# Minibinder against a Thermonuclease family protein (Bacteroidota)

Target, Thermonuclease family protein, possibly one domain of it: MRLKYIVYYLILMFSNCTPALAQSTARVVRVKDGDTYVFRSGARVFTVRLTKVDAPEMKQAFGFTAYQCVNQLLTGKAVEYDSVGKDLYGRVLVSVKLDGKRLDSLLIRNGWAWHYIAYDTETMLDNLMNEAIMTHSGLWACGVNHVCPPWLYRSYNERNRAKYCKGCTNYLLTQK
Binder, 72-residue starting design: MSNYFSNYQLEQLYAFAQQVIDKGADEKMKKSLKKYKKELEEFLKKVSDEKTKEITKEVIKIIEEALKVKIQ

Predicted starting complex, target first:
């Protein structure tokens, strides 16, 4: 029918009125900690926060090791990202892919970050965290005793951090 | 997808619900608690270990309490 060709041309015309949106790309200029990075995308240099995960704080058990692992993985690399908002500190909230693979999944699977369950409910990330626990990966190297999520670490005073958030001393030995 | 919860995850959910009771909630936190309550109810049907059943019931109870907190 002639009308289907008109609709087809109108669809193409709308599609051709805007450039096809490609997923944005950036180069990772610097890793600040396990879930916070500095991106360069074109002329822009800006700080991003990876969504769906919460990495251990730099002073928390495993925190510096998580930073080192993520820094080795990401610094100088090209990544694909989507902006999903901004936080109260001006960081761009992002989802990220490295070589077609989700970065949130890579961090959780390696035991470099927690699934941030207060703000994300994706079951696949819960399952990946259970796998990391069962395989004693990364921050789970000595099991779950005295391993607290970063959001509890941030809310605890120094006494409770010492009691509940010690981690284990052999993290350095598991970095091979 | 199987609804499996390790003891660590059950402890995390308990701590999350307790934080909502102590400090309040936003809409996203309550949405997360509602989803996890439903998943815990399904998990409870499948679990055979009595200790895990009791822990799961306690987590569901504290989530129910947390869901009563008004969003500010």
């Amino acid at each position: 029918m002639r009308l289907k060709y008109i609709v087809y041309y109108l669809i193409l015309m709308f599609s051709n009125c805007t450039p096809a949106l490609a997923q944005s790309t950036a180069r990772v200029v610097r890793v600040k900690d396990g879930d916070t990075y500095v991106f360069r995308s074109g002329a822009r240099v800006f700080t991003v926060r990876l969504t769906k995960v919460d990495a251990p704080e730099m002073k928390q058990a495993f925190g510096f090791t998580a930073y080192q692992c993520v820094n080795q993985l990401l610094t100088g690399k090209a990544v694909e990202y989507d902006s999903v908002g901004k936080d109260l500190y001006g960081r761009v909230l992002v989802s990220v892919k490295l070589d077609g693979k989700r970065l949130d999944s890579l961090l959780i699977r390696n035991g470099w970050a927690w699934h941030y369950i207060a703000y994300d409910t994706e079951t696949m990330l819960d399952n990946l965290m259970n796998e990391a626990i069962m395989t004693h990966s990364g921050l789970w190297a000595c099991g779950v005793n005295h391993v607290c999520p970063p959001w509890l670490y941030r809310s605890y005073n120094e006494r409770n951090r010492a009691k509940y958030c010690k981690g284990c001393t052999n993290y350095l030995l598991t970095q091979k | 997808m199987s609804n499996y919860f390790s003891n660590y995850q059950l402890e995390q959910l308990y701590a999350f619900a307790q934080q909502v009771i102590d400090k309040g909630a936003d809409e996203k936190m309550k949405k997360s608690l509602k989803k996890y309550k439903k998943e815990l109810e399904e998990f409870l049907k499948k679990v055979s270990d009595e200790k895990t059943k009791e822990i799961t019931k306690e987590v569901i109870k504290i989530i129910e309490e947390a869901l009563k907190v008004k969003i500010q």

Every structure and binding outcome on this page is a computed prediction; nothing here was measured.

## The site

The binder sat on a patch of the target built from helices and the loops between them. Part of the patch is greasy and aromatic: W114, I117, I133, W140, V144, W151 and L152. Y119 and T121 lie on a nearby loop, and D126 supplies a negative charge.

In the starting model, two binder helices did most of the work. On helix 1, Y8 sat among W114, I133, W140 and V144, while L13 and F16 covered I117. On helix 2, K28 and M29 lay against Y119, S32 hydrogen-bonded to the backbone of I117, and K35 and Y36 reached T121. Y36 also hydrogen-bonded to D126. In the loop before helix 1, Y4 and S6 touched N130.

Each trial changed the best design so far, called the template here.

## Trial 1: S32A

In the S32A variant, the binder's hold on the target was predicted to be far weaker, so the template stayed as it was. S32, on helix 2, had used its side chain to hydrogen-bond to the backbone of the target's I117. Alanine is close in size but cannot make that bond, which probably explains the loss. The model gave no reliable placement for the new residue.

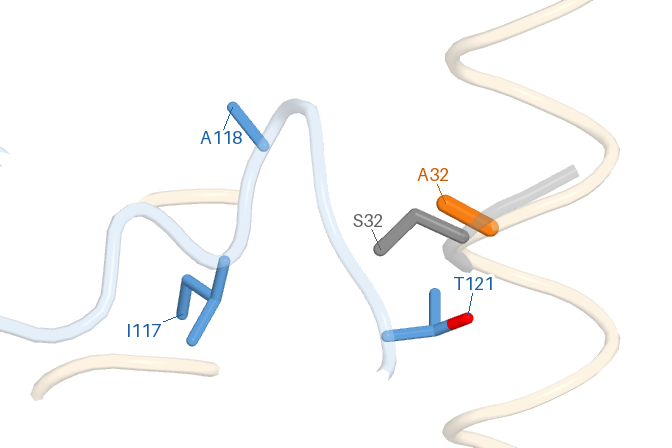
S32A on the template's pose, near target residues I117, A118 and T121, with the old side chain gray, the new one orange and the target's residues blue. Each close-up shows one of several predicted models, with close polar atoms joined by dashes; only those that persist from model to model count as bonds in the text.

## Trial 2: Y36S

Under Y36S, the predicted affinity of this binder moved sharply downward, and the change was dropped. Y36, on helix 2, had lain against the target's I117, T121 and D126 and hydrogen-bonded to D126. Serine keeps a hydroxyl but loses the aromatic ring, so the likely cost was lost contact area. The variant's own contacts could not be modelled with confidence.

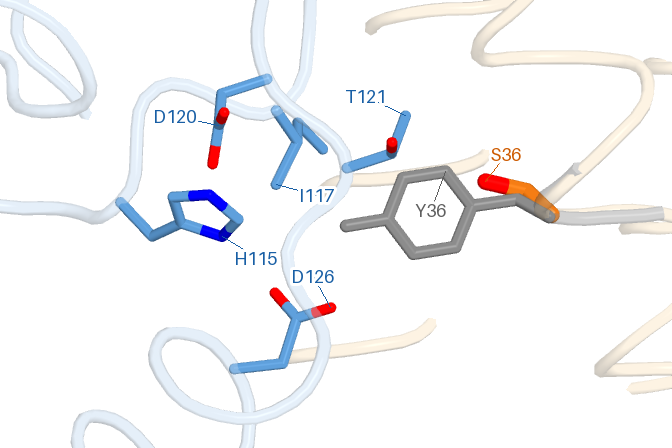
Y36S on the template's pose, near target residues H115, I117, D120, T121 and D126.

## Trial 3: Y36F and E39D

The Y36F, E39D variant: drop; it was predicted to bind the target much worse. Y36F kept the ring beside the target's I117 and T121 but removed the hydroxyl that had bonded to D126. E39, further along helix 2, already placed a negative charge near D126, and E39D kept that charge on a shorter side chain. Losing the hydroxyl may have hurt, but the two changes were not separated and the new pose was uncertain.

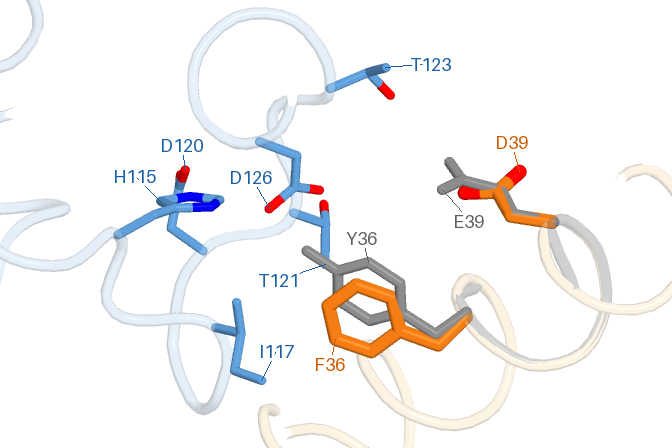
Y36F and E39D on the template's pose, near target residues H115, I117, D120, T121, T123 and D126.

## Trial 4: S32L

S32L yielded a binder that, compared to the template, was predicted to grip the target far less firmly. The template was kept. Leucine, like alanine in trial 1, cannot make the side-chain bond to the backbone of the target's I117, and it is also much bulkier than serine. The missing bond is the likelier reason, since it applies to both variants. Again, the model did not settle on a trustworthy interface.

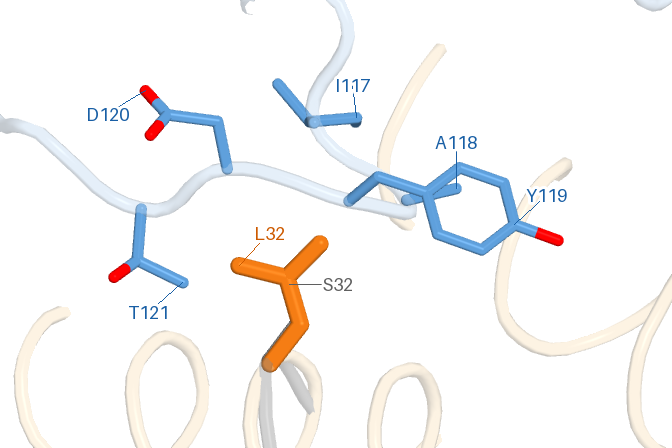
S32L on the template's pose, near target residues I117, A118, Y119, D120 and T121.

## Trial 5: Y8R and S32V

With Y8R and S32V introduced together, the prediction was much looser binding, and neither change was carried forward. Y8, on helix 1, had packed against the target's I133, W140 and V144, with hydrogen bonds to W114 and the backbone of V147. Arginine would bring a positive charge into that mostly greasy pocket. S32V, for its part, removed the serine hydroxyl that served I117. Either could have done the damage, and this trial cannot divide the blame.

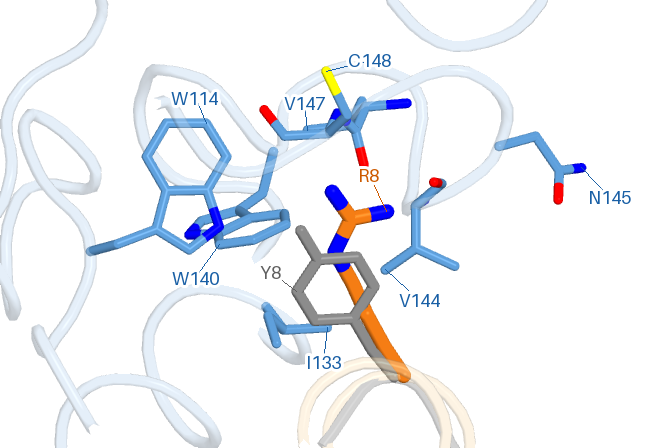
Y8R on the template's pose, near target residues W114, I133, W140, V144, N145, V147 and C148.

## Trial 6: Y8R and Q12E

In the Y8R, Q12E variant, the binder's hold on the target was predicted to be far weaker, and the template stood. Y8R again put a charge among the target's I133, W140 and V144. Q12, one helical turn further on, had made only marginal contact with W114, I117, M129, P149 and W151, and glutamate there added a negative charge. Charge in greasy surroundings is a plausible cause, though the pair was tested only as a unit and its pose was unclear.

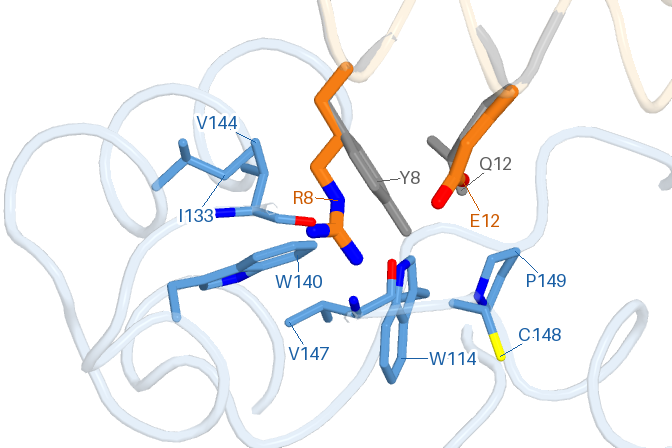
Y8R and Q12E on the template's pose, near target residues W114, I133, W140, V144, V147, C148 and P149.

## Trial 7: Y8I

Under Y8I, the predicted affinity of this binder hardly moved, so the template was not replaced. Isoleucine gave up both of the tyrosine's hydrogen bonds, to W114 and to the backbone of V147, yet still packed on the target's W114, I133, W140 and V144. The neighbouring Q12 also came to rest on W114 and I117. The pocket seems to accept a purely greasy side chain, with retained packing making up for the lost bonds.

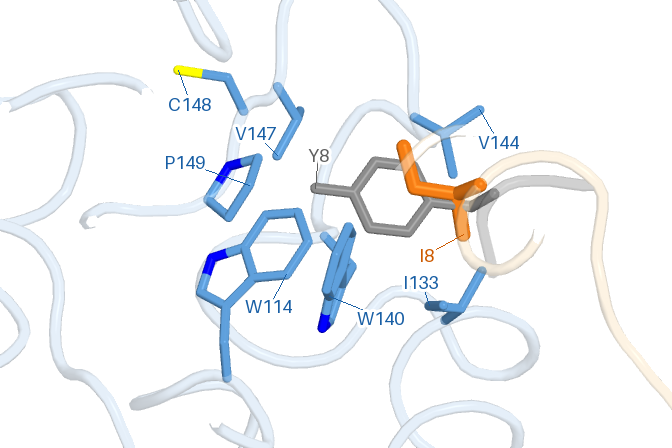
Y8I near target residues W114, I133, W140, V144, V147, C148 and P149.

## Trial 8: S2L and Y4P

The S2L, Y4P variant: drop; it was predicted to bind the target much worse. Both residues sit in the loop before helix 1. S2 had only grazed the target's N127, whereas Y4 had lain against N130. Y4P replaced a large aromatic side chain with a small, rigid one, so lost contact with N130 may have contributed. The effect of S2L remains unknown, as does the altered loop's position.

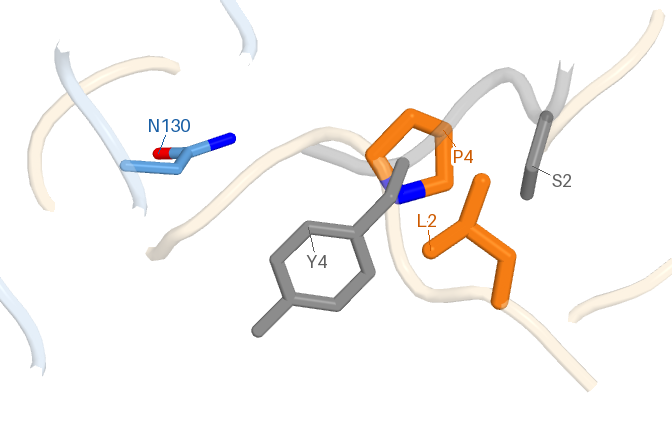
S2L and Y4P on the template's pose, near target residue N130.

## Trial 9: A15F and G24N

A15F with G24N yielded a binder that, compared to the template, was predicted to grip the target far less firmly. The template was unchanged. A15, on helix 1, had rested its small side chain on the target's L152. Phenylalanine is much larger and may not have fitted there. G24, in the loop between the helices, had no lasting contact with the target, so the contacts say nothing about G24N's share.

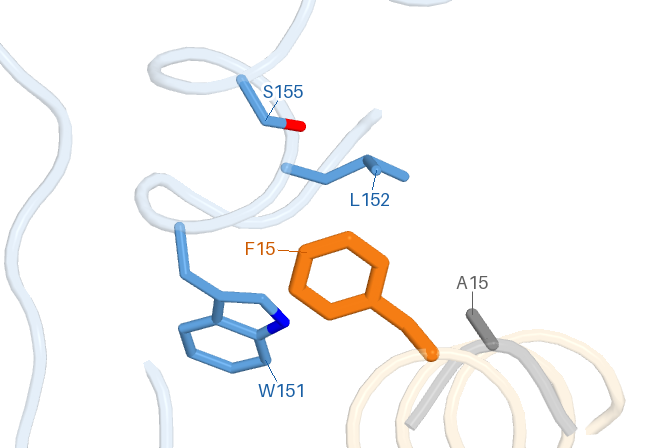
A15F near target residues W151, L152 and S155.

## Trial 10: M29S

With M29S introduced, the prediction was much looser binding, and methionine was retained. M29, on helix 2, had packed against the ring of the target's Y119. Serine is shorter and polar, so it probably could not replace that greasy contact. No dependable new contact was modelled.

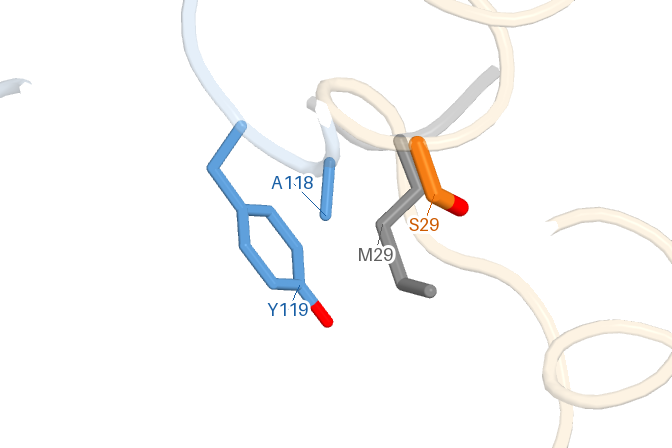
M29S near target residues A118 and Y119.

## Trial 11: Q19S and S32A

In the Q19S, S32A variant, the binder's hold on the target was predicted to be far weaker, and the template remained. Q19, near the end of helix 1, had only brushed the target's W151. S32A again removed the hydrogen bond to the backbone of I117, and that change alone had carried a large predicted penalty in trial 1. It is therefore enough to account for this result, which leaves Q19S unjudged.

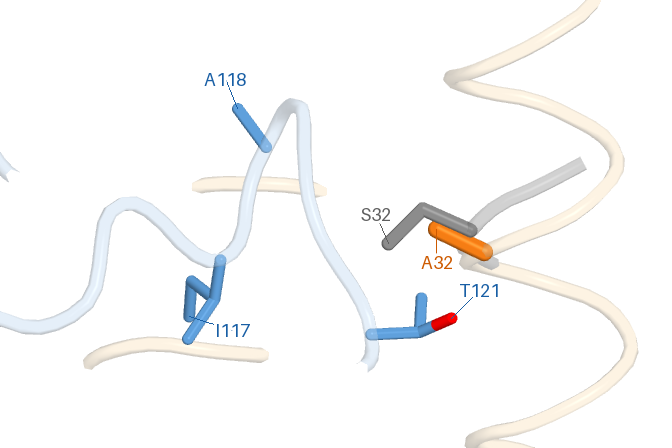
S32A near target residues I117, A118 and T121.

## Trial 12: N3R

Under N3R, the predicted affinity of this binder moved upward, and the variant became the new template. N3, in the loop before helix 1, had made no steady contact with the target. Arginine packed on the target's T123 and D126 and formed a salt bridge with D126. Pairing opposite charges is the likely source of the gain. The binder's E39 also no longer registered as a like charge close to D126.

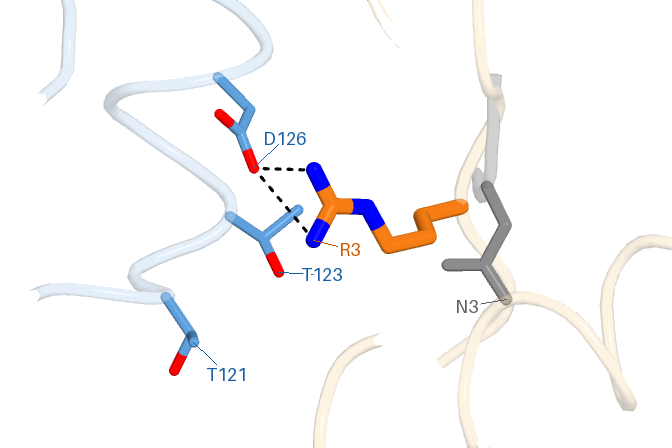
N3R near target residues T121, T123 and D126.

## Trial 13: Y8F and L13F

The Y8F, L13F variant: keeper; it was predicted to bind the target better, and it became the template. F8 lost the hydrogen bond to the backbone of V147 but packed on the target's W114 as well as I133, W140 and V144. F13 stayed against I117, as L13 had, now with an aromatic ring. The binder's S6 lost its hydrogen bond to N130. More aromatic surface in greasy surroundings probably outweighed the lost bonds, though the two changes cannot be credited separately.

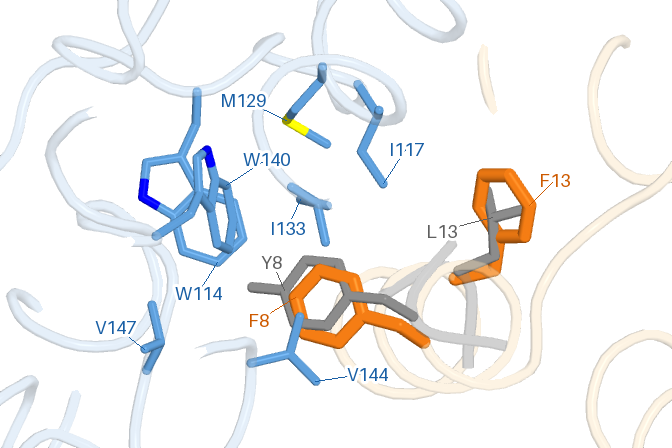
Y8F and L13F near target residues W114, I117, M129, I133, W140, V144 and V147.

## Trial 14: Q12M and Q19T

Q12M with Q19T yielded a binder that, compared to the template, was predicted to grip the target more firmly. Both changes were carried forward. M12 packed on the target's W114 and P149, just as Q12 had in this template, but with a greasier side chain. T19 only skimmed W151 and L152, whereas Q19 had packed on W151 and hydrogen-bonded to its backbone. The better match at position 12 may explain the gain, but the pair was not split.

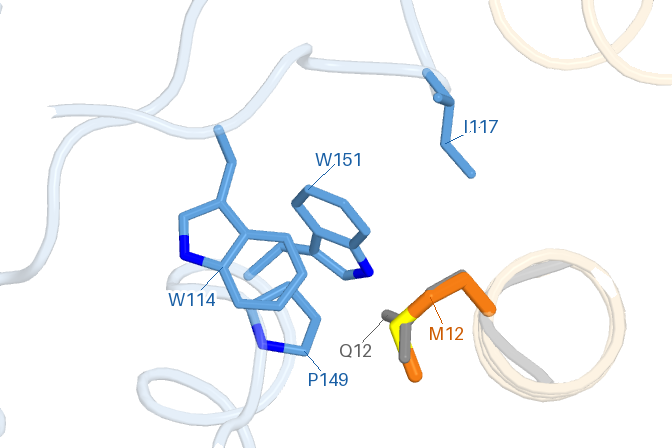
Q12M near target residues W114, I117, P149 and W151.

## Trial 15: R3W and S32E

With R3W and S32E introduced together, the prediction was much looser binding, so the template kept R3 and S32. R3W removed the positive charge that had paired with the target's D126. S32E replaced the small serine that bonded to the backbone of I117 with a larger, negatively charged residue. Both losses are plausible causes, and their shares are unknown because the variant had no clear modelled interface.

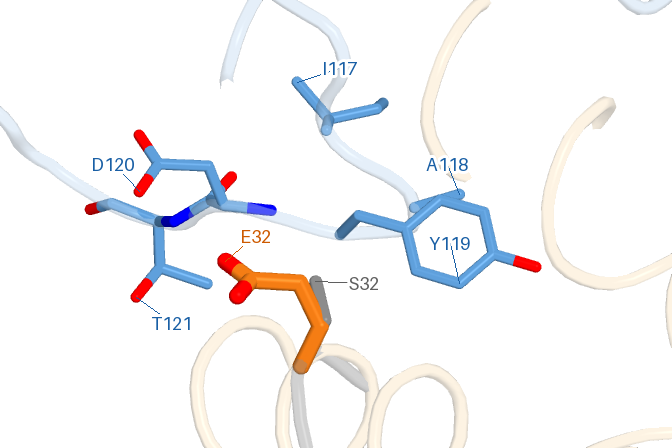
S32E on the template's pose, near target residues I117, A118, Y119, D120 and T121.

## Trial 16: F16L and T19F

In the F16L, T19F variant, the binder's hold on the target was predicted to be stronger, and the variant became the template. L16 kept the contacts F16 had made with the target's I117 and A118 and added one with W151. F19 packed on W151, which T19 had barely reached. Greater greasy contact around W151 is the likely reason, shared between two changes that were never tested apart.

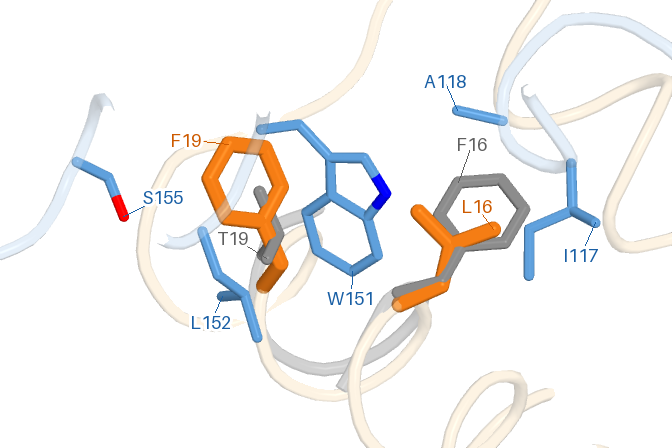
F16L and T19F near target residues I117, A118, W151, L152 and S155.

## The final design

The variant from trial 16 was the overall best, predicted to bind far better than the starting design, with a confidently modelled interface. It carries N3R, Y8F, Q12M, L13F, F16L and Q19F.

Final binder: MSRYFSNFQLEMFYALAQFVIDKGADEKMKKSLKKYKKELEEFLKKVSDEKTKEITKEVIKIIEEALKVKIQ

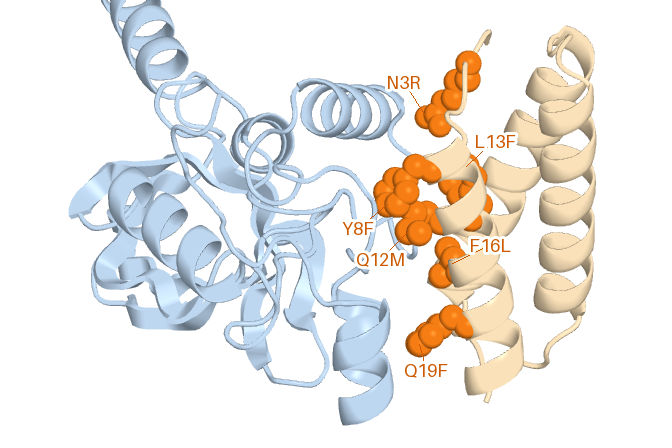
The whole final complex, with the target pale blue, the binder pale orange and the side chains that differ from the start shown as orange spheres.

## What this target wants from a binder

The predictions favor a greasy face on helix 1. Position 8 should be nonpolar or aromatic to sit among the target's W114, I133, W140 and V144: isoleucine held level, phenylalanine was part of a gain, and arginine failed in both pairs that contained it. Methionine at 12, phenylalanine at 13 and 19, and leucine at 16 suit the surface around W114, I117, P149 and W151, although each arrived alongside another change. Position 15 probably needs to stay small, a lesson that rests on one paired trial.

On helix 2, serine at 32 is the firmest requirement. Alanine and leucine each failed alone, and valine and glutamate failed in pairs. Position 29 needs a greasy side chain against Y119. Position 36 needs its aromatic ring, and probably its hydroxyl too, near D126. K28 and K35, never varied, still touch Y119 and T121 in the final model.

In the loop before helix 1, a positive charge at position 3 is favored to pair with D126. The main things to avoid are charge in the pocket around W140, any replacement of S32, and loss of the contact with Y119.